# Shaping a minibinder for a DUF559 protein

The target is a DUF559 domain-containing protein from Parviterribacteraceae bacterium J379, possibly just one domain of it. Its site is mostly helical, mixing hydrophobic patches with charged side chains and loop backbone.

Target sequence: MPAGAGIARLRQYTRRYAHLPMGRTKSDAEALGLAVLDGVGIRIPSVNIKVAGEEADYVWHDARWIVEIDSRRWHHPAEDARKTAVWEHAGWTVRRVLSDDVYDRPHRLLAAIPPHLHQ

Starting 73-residue binder: MSKKEKREKYRRFLAIILFIAIENAKKMGLDELRKKVIELRDEGLKALDTAEDPEAVTKKIIEEYEKLLDEFA

Predicted complex (target, then binder):
């Protein structure tokens, strides 16, 4: 028999996110990404904070881990590579996820987070 | 908003909401519920491809999801 508390939690998650923004802007994708992580039980990151002088989208300090939500339209490869090099030199792991993937293939976001957070 | 745009908007909404449910059912070991939610998602996404009223289709699918949860409560 399924646990009643687990079913109640499933119901609460879907109702909580009924108001998600479905635009394709970077800020909408960032908000949707947080809702996905929270909804599947992943500890949500610090957001939009500086690490080694560069602003990062998602930060898990204890894991020294950054996930960047990249816009396809505003993707700047040289600037992205520069920022990644700054963070990696400071000892951080950096992963990048396209904003379209948050909408269309959210499992790619889950694949990009610190591996130990999956439990 | 065009009918095509409405279908895509509600398709994405439905896909994400049920993705969260499917992942949580997996984590809880509720394999039968997970399978049924996958089937419901596939049904809803297909219905949205030709929906005259995508919002109404989405609402119906969410209502069916709620009924599934009641069955497994």
């Amino acid at each position: 028999m399924p646990a009643g508390a687990g079913i109640a939690r499933l119901r609460q998650y879907t109702r909580r996110y009924a108001h998600l923004p479905m635009g394709r802007t970077k800020s909408d994708a960032e908000a949707l990404g947080l809702a996905v992580l929270d909804g599947v039980g992943i500890r949500i990151p610090s957001v939009n904070i500086k690490v080694a002088g560069e602003e990062a989208d998602y930060v898990w300090h204890d894991a020294r881990w950054i996930v960047e939500i990249d816009s396809r339209r505003w993707h700047h490869p040289a600037e992205d590579a520069r920022k990644t090099a700054v963070w990696e030199h400071a000892g951080w792991t950096v992963r990048r996820v396209l904003s379209d993937d948050v909408y269309d293939r959210p499992h790619r976001l889950l694949a990009a987070i610190p591996p130990h957070l999956h439990q | 908003m065009s009918k095509k745009e409405k279908r895509e908007k509600y398709r994405r909404f439905l896909a994400i909401i049920l993705f969260i449910a499917i992942e949580n059912a997996k984590k809880m070991g509720l394999d039968e519920l997970r399978k049924k939610v996958i089937e419901l998602r596939d049904e809803g996404l297909k219905a949205l491809d030709t929906a005259e009223d995508p919002e109404a289709v989405t609402k119906k699918i969410i209502e069916e999801y709620e009924k599934l949860l009641d069955e497994f409560a």

All structures and binding changes here are computed predictions, not laboratory measurements. The binder initially meets the target with helices 1 and 3, and each variant is made from the best design so far.

## I17Y

Binder I17, in helix 1, rests against target T14. Would I17Y be predicted to lose grip?

Result: No, the predicted grip stays about the same, and I17 is kept. The tyrosine touches target T14 and A18, but its extra reach brings no evident benefit.

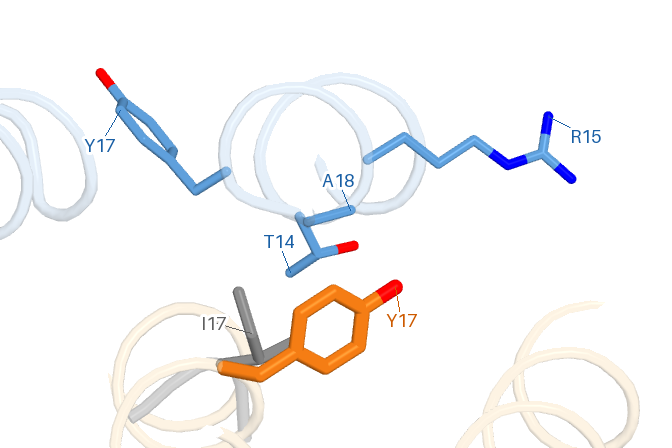
I17Y near target T14, Y17 and A18, with the old side chain gray, the new one orange and target residues blue. In every panel, a dashed line is a polar contact in that particular model; a bond that most other predictions lack is treated as absent in the text.

## F19I, L69F and F72W

Binder F19, in helix 1, contacts target P106, H107 and L110. In helix 3, L69 meets target I7, L10 and R11, while F72 grazes that isoleucine. How do these mutations affect the modelled bound state?

Result: It is predicted to be destabilised, so all are dropped. No reliable pose emerges to show which is responsible.

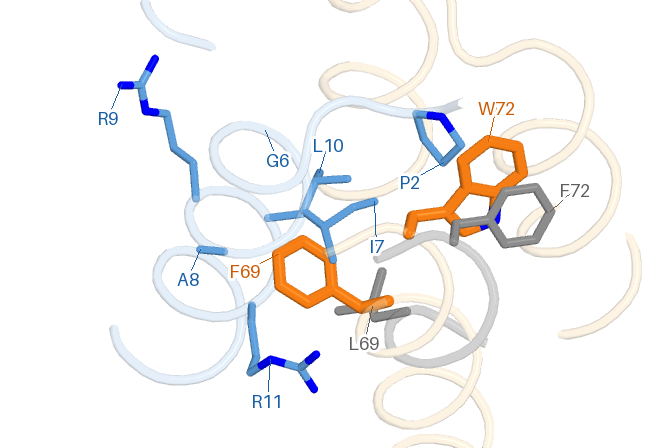
L69F and F72W overlaid on the earlier pose, near target I7, L10 and R11.

## I17A

Alanine shortens the binder side chain lying against target T14. Does predicted binding go down?

Result: No, predicted binding stays level, and I17 remains. Alanine makes no steady target contact, suggesting this position contributes little here.

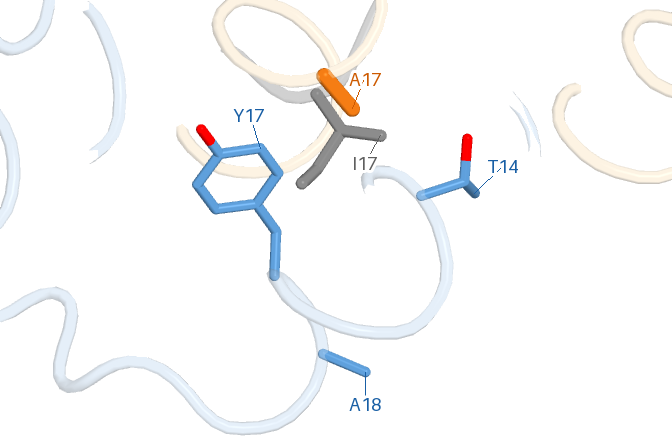
I17A beside target T14, Y17 and A18.

## L30M

Binder L30, in a loop, brushes target A3 and I7. Does L30M help or hurt?

Result: Neither, in the prediction, so L30 stays. Methionine settles against target I7, a contact perhaps too peripheral to matter.

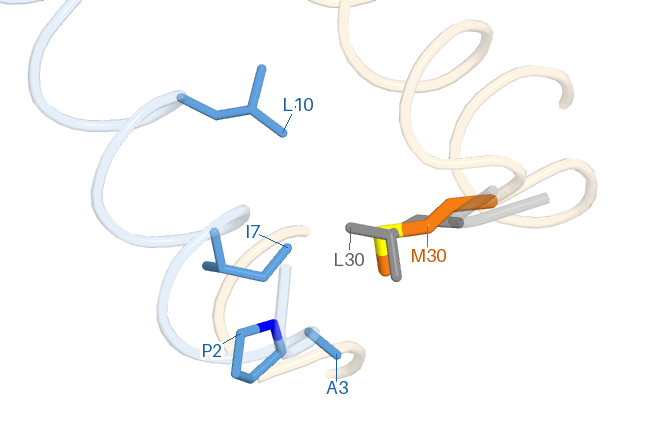
L30M beside target A3, I7 and L10.

## I16Y, E23D and D70Q

In binder helix 1, I16 contacts target L32, V36, Y103 and P106, and E23 touches target V40. D70, in helix 3, forms a salt bridge with target R11. Would this variant bind any differently?

Result: Yes, it is predicted to bind more weakly and is discarded. Its pose is uncertain. Tyrosine may crowd the hydrophobic patch, but shortening E23 or neutralising D70 could also matter.

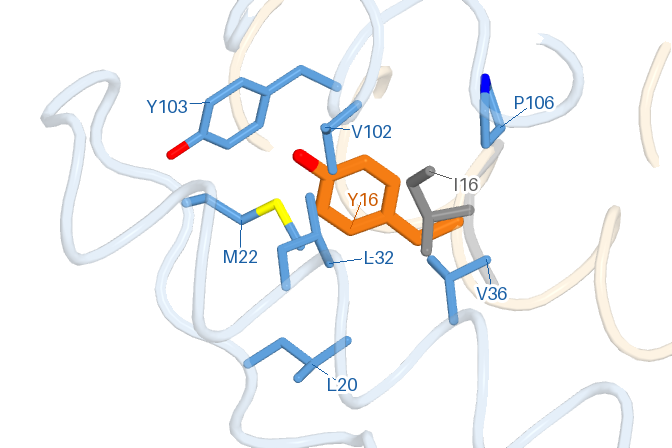
I16Y overlaid on the earlier pose, among target L32, V36, Y103 and P106.

## K9F

Binder K9, in helix 1, only just reaches target M22. Would K9F loosen the predicted grip?

Result: No, the modelled grip is essentially unchanged, and K9 stays. Phenylalanine lies against target M22 and binder R12 gains a salt bridge to target D100, yet these contacts yield no clear gain.

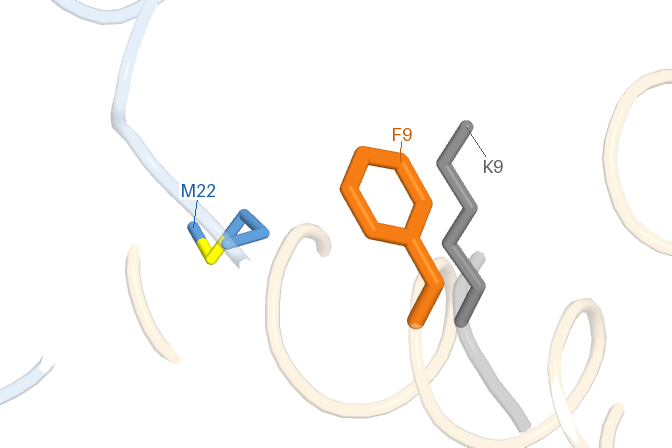
K9F beside target M22.

## A15T

Binder A15, in helix 1, has no consistent target contact. What does A15T do to the modelled bound state?

Result: It is predicted to be greatly stabilised, and A15T is carried forward. Threonine meets target D104 and P106, while binder F19 gains target V36. The small branched side chain probably fills a gap that alanine leaves open.

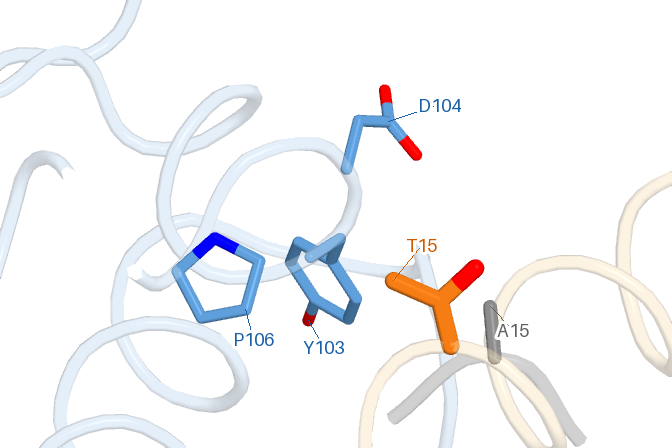
A15T beside target Y103, D104 and P106.

## L69N

Binder L69 nestles against target I7, L10 and R11. Does predicted binding fall with L69N?

Result: Yes, predicted binding falls, so L69 stays. Asparagine retains only target I7, and binder T15 loses target P106. A polar amide probably suits this largely hydrophobic patch poorly.

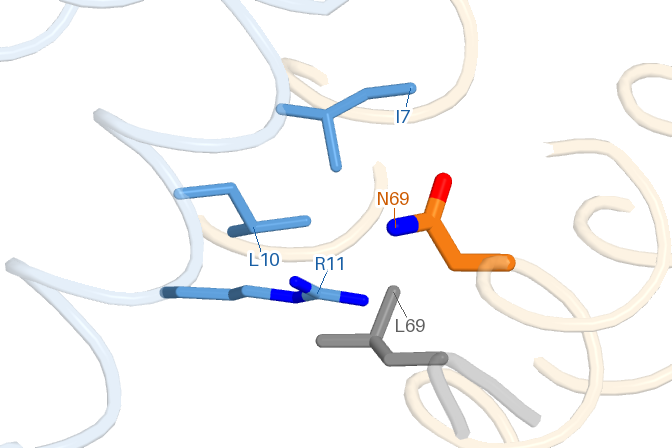
L69N beside target I7, L10 and R11.

## E23A

Binder E23 now touches target V40 and L110. Does E23A help or hurt?

Result: It hurts predicted binding, and E23 is kept. Alanine reaches target V40 but not L110, suggesting that glutamate's length provides useful packing.

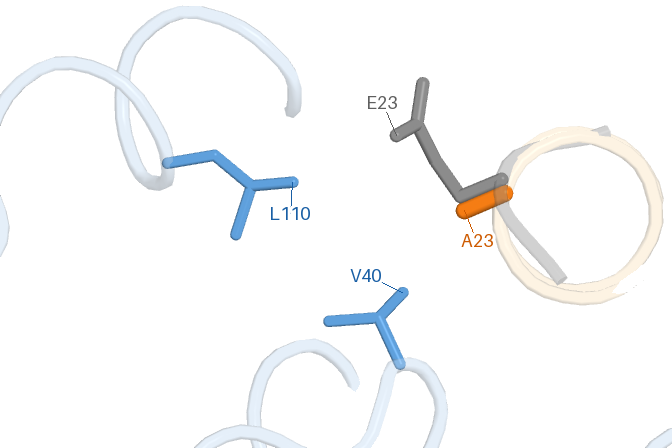
E23A beside target V40 and L110.

## E23R, E66D and L69F

Binder E23 spans target V40 and L110. In helix 3, E66 pairs with target R11, and L69 contacts target I7, L10 and R11. Would these mutations change predicted binding?

Result: Yes, it is predicted to be far weaker, and none is kept. The binder adopts another pose: R23 lacks steady contact, D66 bonds with target R105 and H107, and F69 meets target D104 and R105. These contacts apparently cannot replace the original interface.

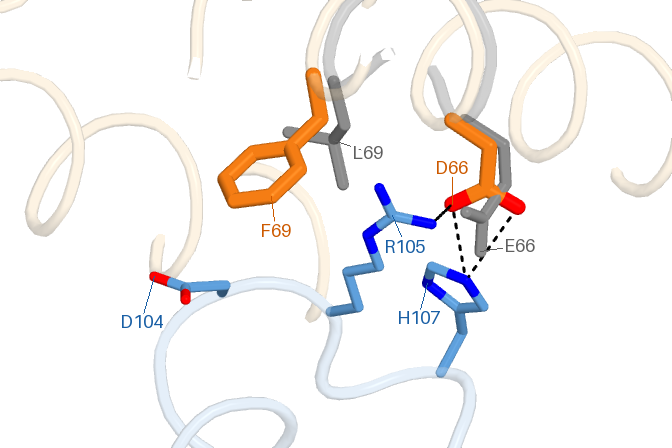
L69F and E66D near target D104, R105 and H107, with the old binder overlaid on the variant's pose.

## K9Q, I20L and T50E

In binder helix 1, K9 skims target M22, and I20 contacts target Y13, Y17 and G39. T50, in helix 2, has no steady target partner. Would this variant lose grip?

Result: No, its predicted grip tightens, and all three mutations are carried forward. Binder Q9 rests on target M22, binder L20 keeps target Y13 and G39, and binder A21 gains target L10. E50 still lacks a partner. Helix 1 may seat better, but no single mutation can be credited.

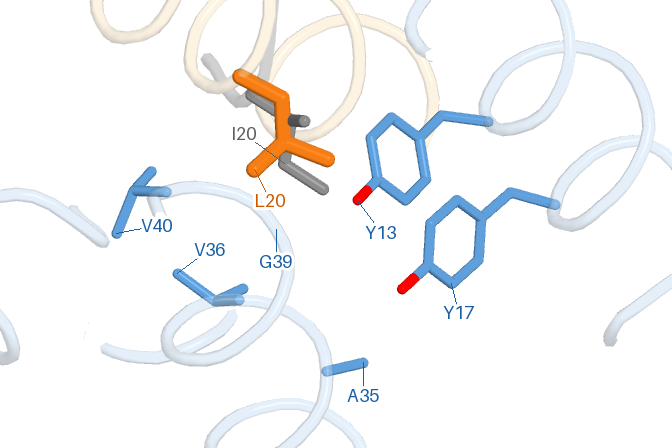
I20L among target Y13, Y17, V36 and G39.

## R12H, E23M and D70Y

Binder R12, in helix 1, lies against target M22 and Y103 and forms salt bridges with target D100 and D104. Binder E23 touches target V40 and L110, and binder D70 pairs with target R11. How does the modelled bound state respond?

Result: It is predicted to be greatly destabilised, and the variant is discarded. No dependable pose emerges. Losing charge pairs on both helices is a plausible cause, though the effects cannot be separated.

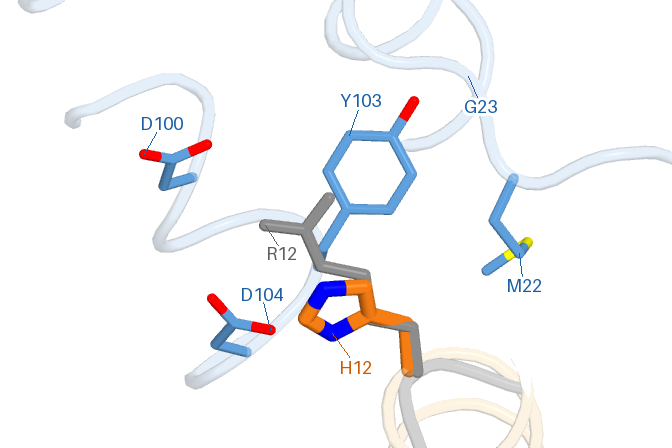
R12H overlaid on the earlier pose, near target M22, D100, Y103 and D104.

## L69F

Binder L69, against target I7, L10 and R11, is the only residue changed. Does predicted binding drop?

Result: Yes, predicted binding drops sharply, so leucine stays. The binder cannot be placed reliably. The ring may be too bulky, and alongside L69N this suggests that both shape and hydrophobicity matter.

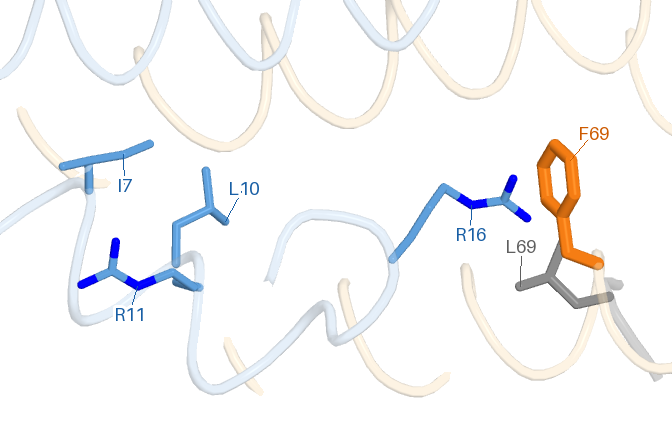
L69F with target I7, L10, R11 and R16.

## F13N

Binder F13, in helix 1, leans on target Y17 and A18. Does F13N help or hurt?

Result: It helps predicted binding and is carried forward. Asparagine keeps those contacts, adds target M22 and hydrogen-bonds to the backbone of target Y17 and L20. Binder Q9 also bonds to target M22's backbone. A compact amide probably suits the backbone exposed where the target's helix becomes a loop.

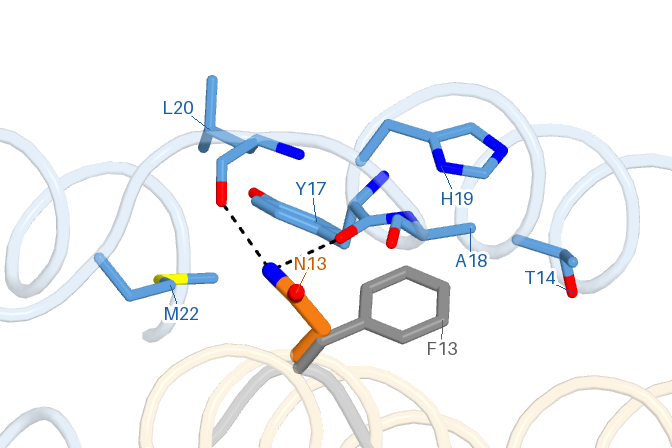
F13N beside target Y17, A18, L20 and M22.

## K27I

Binder K27, in helix 1, hydrogen-bonds to target V40's backbone. Would K27I bind any differently?

Result: No, predicted binding is much the same, and K27 stays. Isoleucine presses against target V40, perhaps offsetting the lost bond.

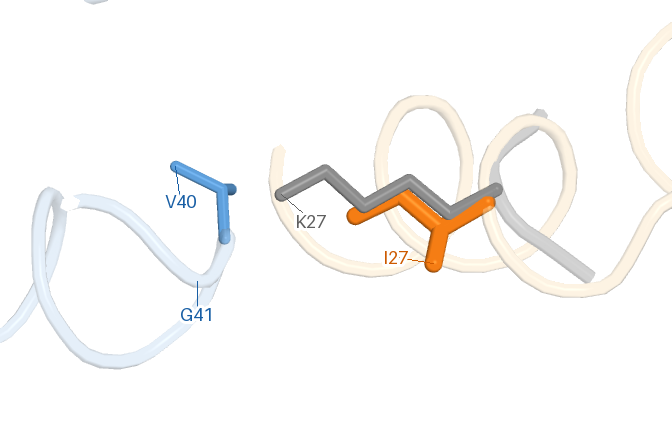
K27I beside target V40 and G41.

## N13Y

Binder N13 bonds to the backbone of target Y17 and L20 and contacts target Y17, A18 and M22. Would N13Y lose grip?

Result: Yes, the predicted grip loosens, so N13 stays. Tyrosine still touches target Y17 and A18 but bonds to target T14's backbone instead, and binder Q9 loses its bond to target M22. Like phenylalanine, it seems less able to engage the loop.

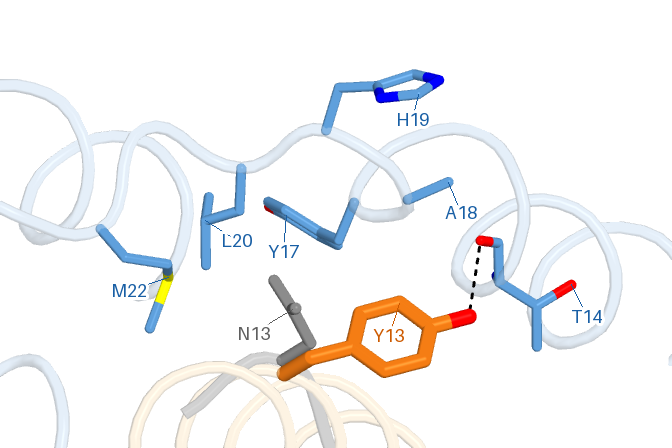
N13Y beside target T14, Y17, A18, L20 and M22.

## What this target wants

The best design overall carries K9Q, F13N, A15T, I20L and T50E. It has a confidently modelled interface and is predicted to bind far better than the start.

Final sequence: MSKKEKREQYRRNLTIILFLAIENAKKMGLDELRKKVIELRDEGLKALDEAEDPEAVTKKIIEEYEKLLDEFA

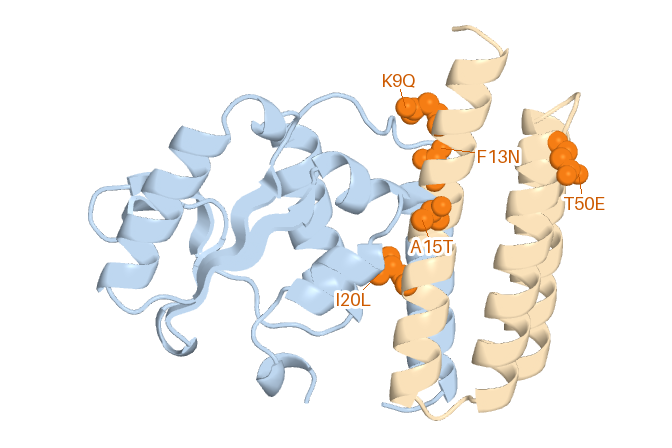
The final complex, with the target pale blue, the binder pale orange and side chains that differ from the start as orange spheres.

On binder helix 1, the predictions favor threonine at 15 against target D104 and P106, and asparagine at 13 to bond with target backbone. Hydrophobic residues at 16, 19 and 20 form the modelled core, though none is tested alone. Glutamate is preferred to alanine at 23, while positions 9, 17, 27 and loop position 30 tolerate the substitutions tried.

On helix 3, the predictions favor leucine at 69. They also support keeping the salt bridges from binder R12 to target D100 and D104, and from binder E66 and D70 to target R11, although that evidence comes only from combined mutations. They argue against aromatic rings at 13 or 69, a polar amide at 69, and trimming 23 to alanine.